# Shaping a nanobody against a helical surface of a sunflower protein

A tyrosine, set where a loop gives way to a helix, is the landmark of the surface examined here. It belongs to the target, a *Helianthus annuus* sequence of the pyruvate/phosphoenolpyruvate kinase-like domain superfamily, which may be one domain of a larger protein.

The target sequence is: MRCCTDELRVRAEELFRTATRDVKHYVEFWKQVPPTEPYRVILGDVRDKLYKTRERARHLLAHDISDVPEETN

The binder is a nanobody (VHH) of 122 residues, which starts as: QVQLAESGGGLVQAGGSLRLSCAASGRTSSLYVMGWFRQAPGKERDFVAGISLDSGNIYYADSVKGRFTITRDNYKNTLYLQMDSLKPEDTAVYYCKGFYRDYSTGKFEFVWGQGTLVTVSS

Predicted starting complex, target first:
């Protein structure tokens, strides 16, 4: 099972990196959205999905992948 | 890139109905939100209705609740706005607006269609 464990770790690292980048890009976009933008309510659904995706990836990495960066708000 | 094209506008009597279409093309798998705005003469664009494409949650402006209905055809990547019980104050140019991710830059973007005119006569 070691080769399968290594493949799972690599895939989990890639997922976390991608999900972290997506959250970062969304946060930068959100900073540019005017407070009066009527779409803001709907955009909350997109934010929730992106955060959940990153959280799932972080959970997959929880025990053996200490060098993967975690992005904070 | 994502492009939006509206259709279905026209002249209708008060109390009548119209259905607007917004066809999305290009990298439509990158769309997260689609919605409708309208701009009456001399006014700013106002939100009408929108949908989160992932959750399916639909939102309406108070002025159109109960009269307008969003539906979608995921197969054709098309959003519809069914407008019933139309009033002269619904006269406006109706715009489709999308929210998508540009995968080449990684940035999130808005996109507008060209607009379709709805005129409601008394």
């Amino acid at each position: 099972m070691r080769c399968c464990t290594d493949e799972l770790r690599v895939r989990a690292e890639e997922l976390f990196r991608t999900a972290t980048r997506d959250v970062k890009h969304y946060v930068e976009f959100w900073k540019q959205v005017p407070p009066t933008e009527p779409y803001r309510v709907i955009l909350g659904d997109v934010r929730d999905k992106l955060y959940k995706t990153r959280e799932r990836a972080r959970h997959l990495l929880a025990h053996d992948i200490s060098d993967v960066p975690e992005e904070t708000n | 890139q994502v492009q939006l094209a509206e259709s279905g506008g026209g002249l209708v009597q008060a109390g009548g109905s119209l259905r607007l279409s917004c066809a999305a093309s290009g990298r439509t798998s990158s769309l997260y939100v689609m919605g409708w705005f309208r701009q009456a003469p001399g006014k700013e664009r106002d939100f009408v209705a929108g949908i989160s494409l992932d959750s399916g949650n639909i939102y309406y402006a108070d002025s159109v609740k109960g009269r307008f209905t969003i539906t979608r055809d995921n197969y054709k990547n098309t959003l519809y706005l069914q407008m019933d019980s139309l009033k002269p104050e619904d006269t406006a140019v109706y715009y489709c607006k999308g929210f998508y991710r540009d995968y080449s830059t990684g940035k999130f973007e808005f996109v507008w269609g060209q607009g379709t005119l709805v005129t409601v006569s008394s």

All structures here are computed, and every change in binding is a prediction rather than a measurement. Residues are numbered sequentially along each chain, not by an antibody scheme. Each step makes one mutation in the current lead, the best design so far. The first lead is the starting nanobody, which the model cannot place reliably on the target.

## The base of CDR3

The first step is K97W, in the binder's CDR3, and in the prediction it appears beneficial to binding. With lysine there is no dependable complex, whereas the tryptophan rests against the target's Y39 and I42. A broad aromatic ring probably suits these largely nonpolar side chains better than a flexible, charged one, which is costly to remove from water. The W97 variant becomes the current lead.

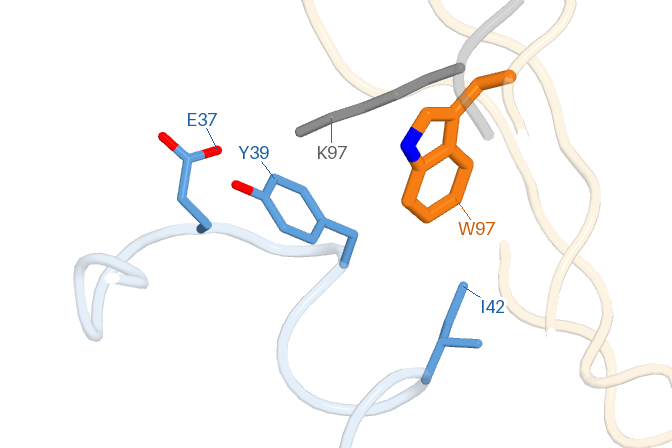
The K97W mutation, with the old side chain in gray, the new one in orange, and target residues E37, Y39 and I42 in blue. Throughout, dashed lines are the polar contacts of just the one model drawn; the text counts only contacts that most of the models share.

## CDR2 and the helix opposite

Given N57D, the model would expect diminished binding. The binder's N57 forms a hydrogen bond with the target's D45, and with aspartate in its place the binding mode becomes uncertain. The two side chains are similar in shape, so the likely cause is the exchange of a hydrogen-bond donor for a negative charge beside another carboxylate. The lead keeps N57.

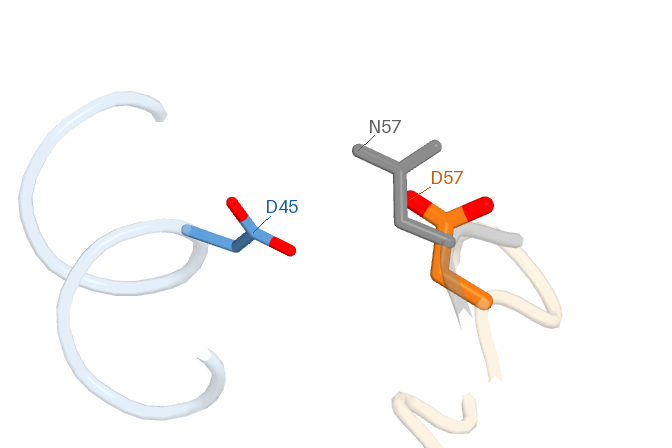
The N57D mutation beside target residue D45.

Once the Y59W variant is considered, binding is expected to fall far below that of the current lead. At this stage the binder's Y59 lies against the target's V41 and I42 and hydrogen-bonds to D45. The tryptophan variant cannot be positioned with confidence. Its larger ring may not fit, and it lacks the tyrosine hydroxyl, although there is no reliable structure in which to check either idea. Y59 is retained.

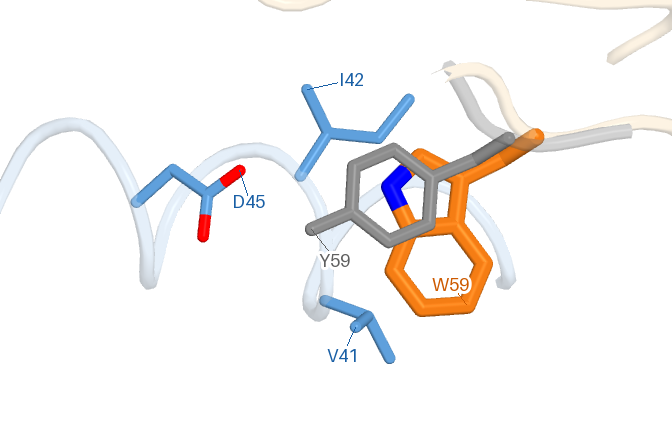
The Y59W mutation with target residues V41, I42 and D45.

Engineered into the current lead, G50P greatly loosens predicted binding. The binder's G50 only grazes the target's I42, yet with proline there the model no longer settles on a complex. So slight a contact is unlikely to account for the loss. More plausibly, proline adds bulk where there is little room, and it may also distort the backbone supporting CDR2. The glycine stays.

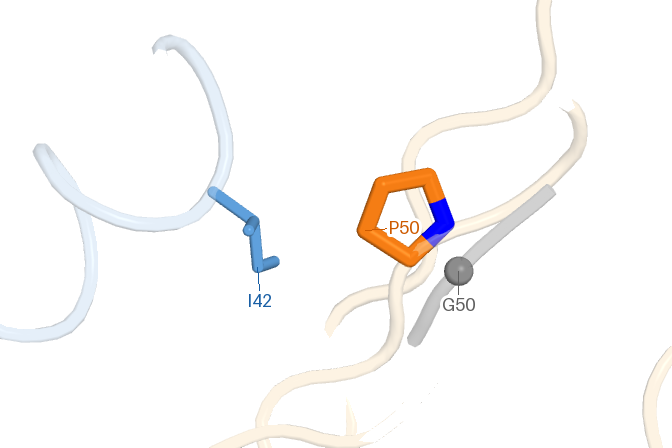
The G50P mutation near target residue I42.

N57R appears detrimental to modelled binding. The asparagine's hydrogen bond to the target's D45 gives way to a salt bridge, which alone might seem favorable, but the binder's W97 loses its contact with the target's I42. Accommodating the long arginine may shift the nanobody away from that packing. Since both charged replacements fare worse, a compact neutral donor seems the better partner for D45, and N57 remains.

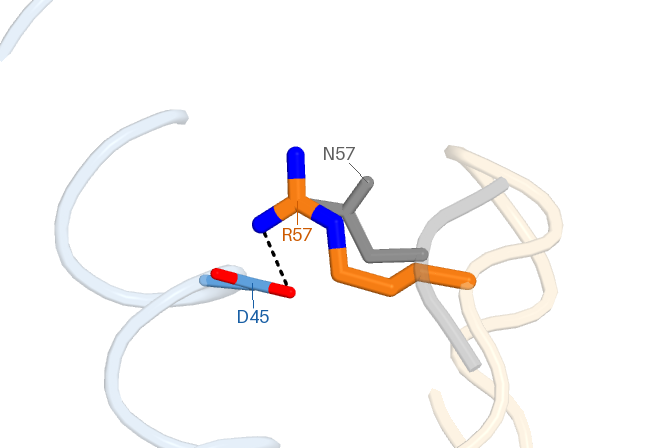
The N57R mutation beside target residue D45.

## CDR3 and CDR2 across the helical face

Given G106F, in CDR3, the model would expect improved binding. The glycine forms a backbone hydrogen bond with the target's H25, while the phenylalanine instead lays its side chain against both R21 and H25. Although arginine and histidine are polar, each offers a flat group against which an aromatic ring can lie, and this added surface probably explains the gain. F106 joins W97 in the current lead.

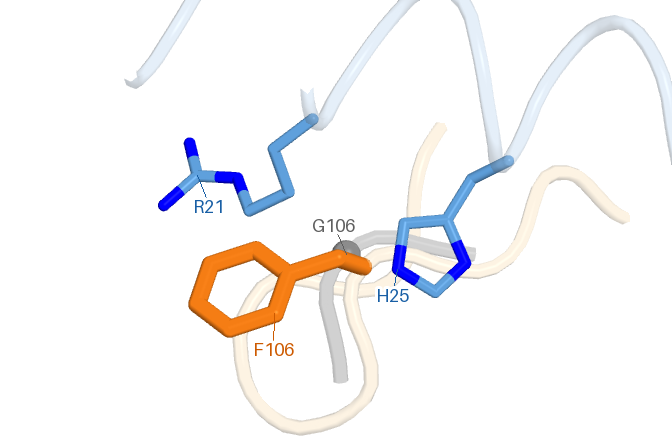
The G106F mutation with target residues R21 and H25.

With the G50F variant, binding is expected to decrease sharply relative to the current lead. Where glycine scarcely reaches the target's I42, phenylalanine presses on both Y39 and I42. The binder's S52 also gains contact with I42, and its F106 gains a backbone hydrogen bond to H25. However, the framework residue F37 loses the target's Y39, and its neighbor F47 loses both Y39 and I42. The new ring seems to displace more valuable framework packing, and it is not kept.

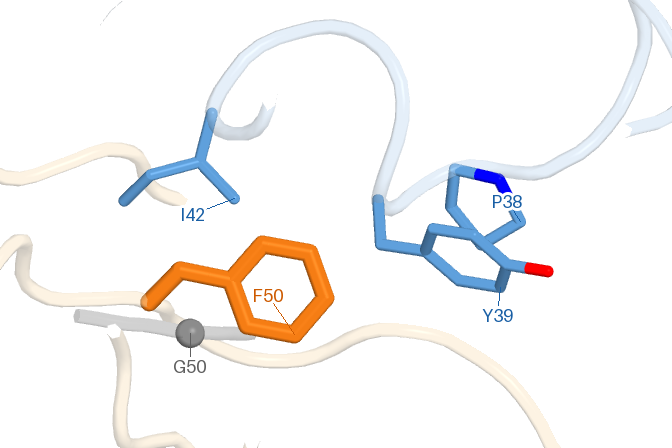
The G50F mutation with target residues P38, Y39 and I42.

Introduced into the current lead, F99L tightens predicted binding. The phenylalanine in CDR3 contacts the target's Y26, F29, L43 and V46, whereas the leucine keeps only Y26 and F29. The contacts alone therefore do not explain the improvement. One possibility is that a smaller side chain, still hydrophobic, fits with less strain among the surrounding rings. The lead now carries W97, L99 and F106.

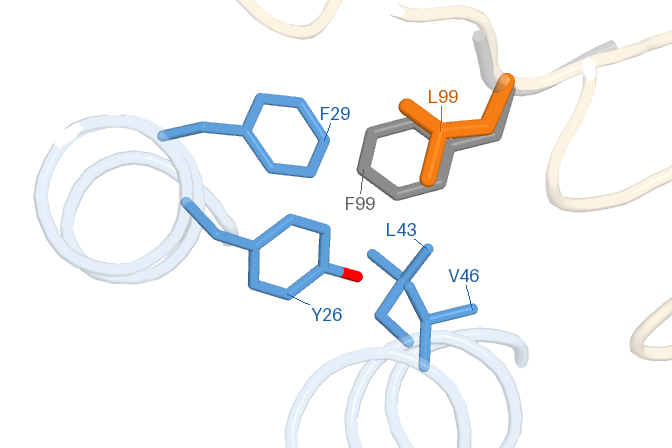
The F99L mutation among target residues Y26, F29, L43 and V46.

D54S, in CDR2, appears largely inconsequential for predicted binding. The aspartate lies against the target's K49 and forms a salt bridge with it, and the serine keeps the contact without the charge pairing. That salt bridge may contribute little overall, as is common when water competes for both partners. With no clear advantage to serine, the lead retains D54.

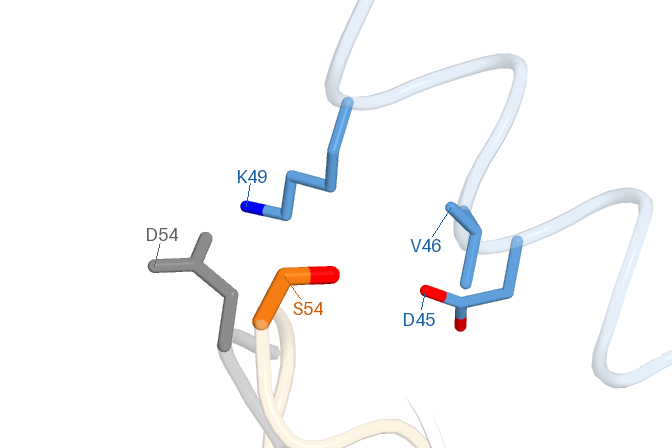
The D54S mutation with target residues D45, V46 and K49.

## The CDR3 loop at the target's R21 and H25

Given F106R, the model would expect weaker binding. The ring's packing against the target's R21 and H25 is replaced by a salt bridge to D22, but the new arginine also sits close to the positive charge of R21. Elsewhere in the binder, K107 comes to rest on H25, and R101 is relieved of its own closeness to R21. These apparent gains seem insufficient to offset the lost ring and the new repulsion. F106 stays in the lead.

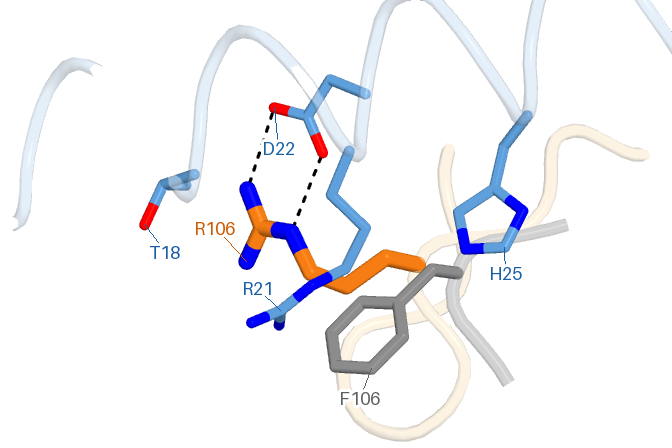
The F106R mutation with target residues T18, R21, D22 and H25.

Once the F106N variant is considered, binding is expected to decrease relative to the current lead. Asparagine still meets the target's H25 but no longer reaches R21, and the binder's R101 loses its packing against the target's D22. A short polar side chain probably covers too little of this patch to replace phenylalanine, and the mutation is set aside.

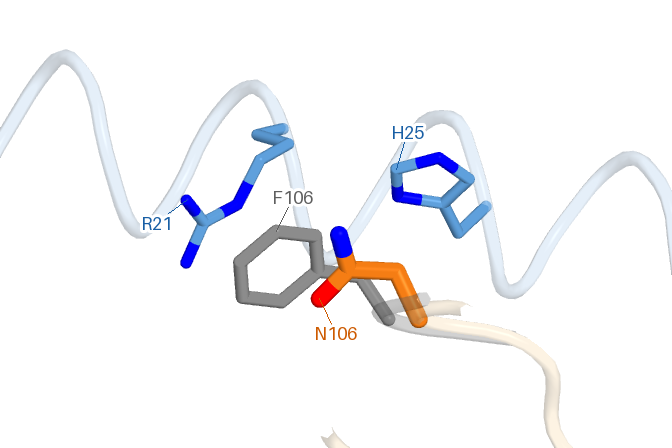
The F106N mutation beside target residues R21 and H25.

Placed in the current lead, F106L loosens computed binding. Leucine touches the target's R21 and H25 just as phenylalanine does, so the identity of the partners does not account for the difference. Taken with the arginine and asparagine variants, the result suggests that a flat aromatic face matters here and that hydrophobicity alone is not enough. The lead again keeps F106.

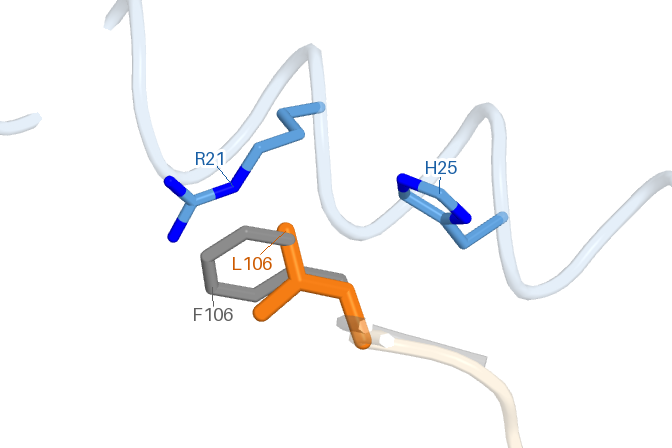
The F106L mutation beside target residues R21 and H25.

## CDR2 around the target's I42

G50I appears strongly detrimental to predicted binding. Isoleucine turns the glycine's marginal contact with the target's I42 into packing against Y39 and I42. In exchange, the binder's V33 and F47 lose I42, and its S52 no longer packs against the target's D45. Proline, phenylalanine and isoleucine differ in shape but all carry a large penalty, which suggests that G50 is useful because it leaves room for its neighbors to reach the target. The lead is unchanged.

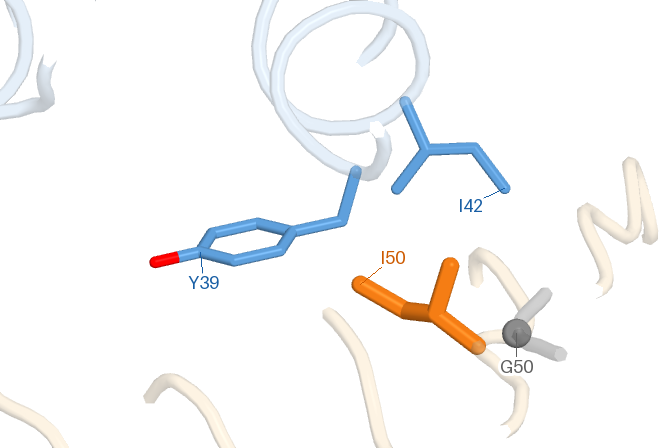
The G50I mutation with target residues Y39 and I42.

Given Y59D, the model would expect essentially unaltered binding. In the current lead, Y59 rests on the target's V41 and I42 but no longer shows its earlier hydrogen bond to D45. Aspartate only brushes P38, V41 and I42. Contact with I42 is also redistributed, as the binder's S52 gains it while F47 and W97 lose it. The tyrosine ring thus seems dispensable in this setting, though its removal brings no benefit and Y59 is kept.

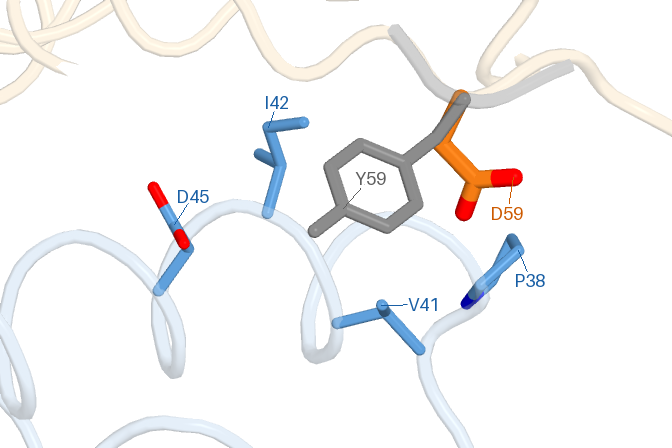
The Y59D mutation with target residues P38, V41, I42 and D45.

With the Y59N variant, binding is expected to stay about level with the current lead. Asparagine gives up the target's V41, keeps I42 and forms a hydrogen bond to the backbone of P38. Meanwhile the binder loses the packing of its S52 against D45 and of its W97 against I42, so gains and losses may roughly cancel. The tolerance of smaller residues points to bulk as the difficulty with tryptophan, although that mutation was made in an earlier lead. Y59 remains.

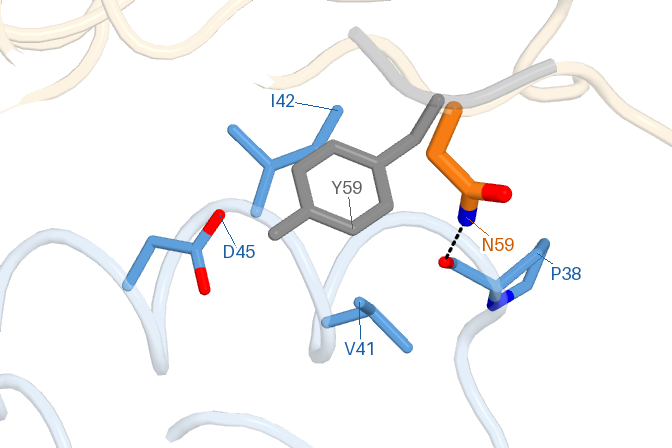
The Y59N mutation with target residues P38, V41, I42 and D45.

## The CDR3 edge beside the target's H25

Engineered into the current lead, K107N roughly preserves predicted binding. The lysine makes only glancing contact with the target's H25, whereas asparagine hydrogen-bonds to it, as does the backbone of the binder's F106 in this variant. These bonds may do little more than replace those the same groups would make with water. The mutation is not carried forward.

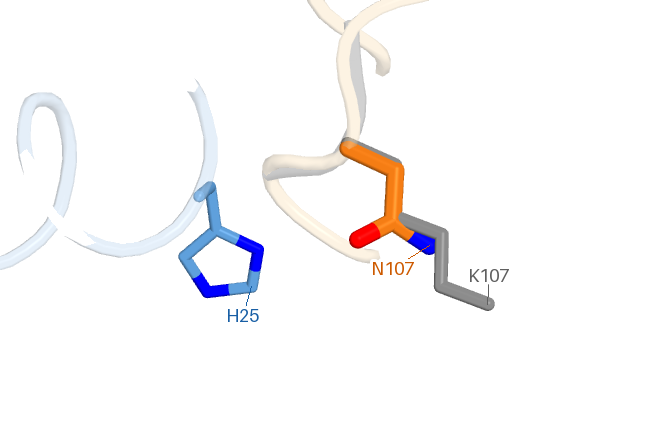
The K107N mutation beside target residue H25.

## The interface as a whole

The best design overall combines K97W, F99L and G106F, all in CDR3. It is predicted to bind far better than the starting nanobody, and its interface is modelled with confidence.

Its sequence is: QVQLAESGGGLVQAGGSLRLSCAASGRTSSLYVMGWFRQAPGKERDFVAGISLDSGNIYYADSVKGRFTITRDNYKNTLYLQMDSLKPEDTAVYYCWGLYRDYSTFKFEFVWGQGTLVTVSS

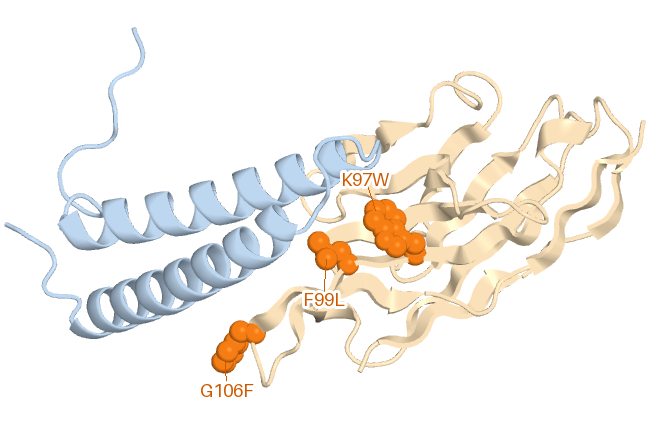
The final complex, with the target in pale blue, the binder in pale orange, and the side chains changed by K97W, F99L and G106F as orange spheres.

The predictions favor a binder that covers the target's Y39 and I42 with hydrophobic side chains. Tryptophan serves better than lysine at binder position 97, and it shares this patch with V33 and the framework residues F37 and F47. The adjoining target surface around Y26 and F29 is met by the binder's L99, F108 and F110, with leucine preferred to phenylalanine at 99. Of these binder positions only 97 and 99 are varied, so the roles of the others rest on modelled contacts. Over the target's R21 and H25, position 106 favors an aromatic ring above glycine, leucine, asparagine or arginine.

On the polar side, the target's D45 accepts hydrogen bonds from the binder's S52, S55 and N57, and the predictions favor neutral asparagine at 57 over either charge tested. The binder's R101 and D54 pair with the target's D22 and K49 respectively, although serine does about as well at 54. Position 107 likewise tolerates asparagine, and position 59 accepts asparagine or aspartate.

The changes most strongly disfavored are an added side chain at binder position 50 and tryptophan at 59. Against this target, a new salt bridge, hydrogen bond or hydrophobic contact does not by itself improve predicted binding. The predictions favor well-fitted nonpolar side chains in CDR3, together with a glycine at 50 that leaves space for the binder to close around the target's Y39 and I42.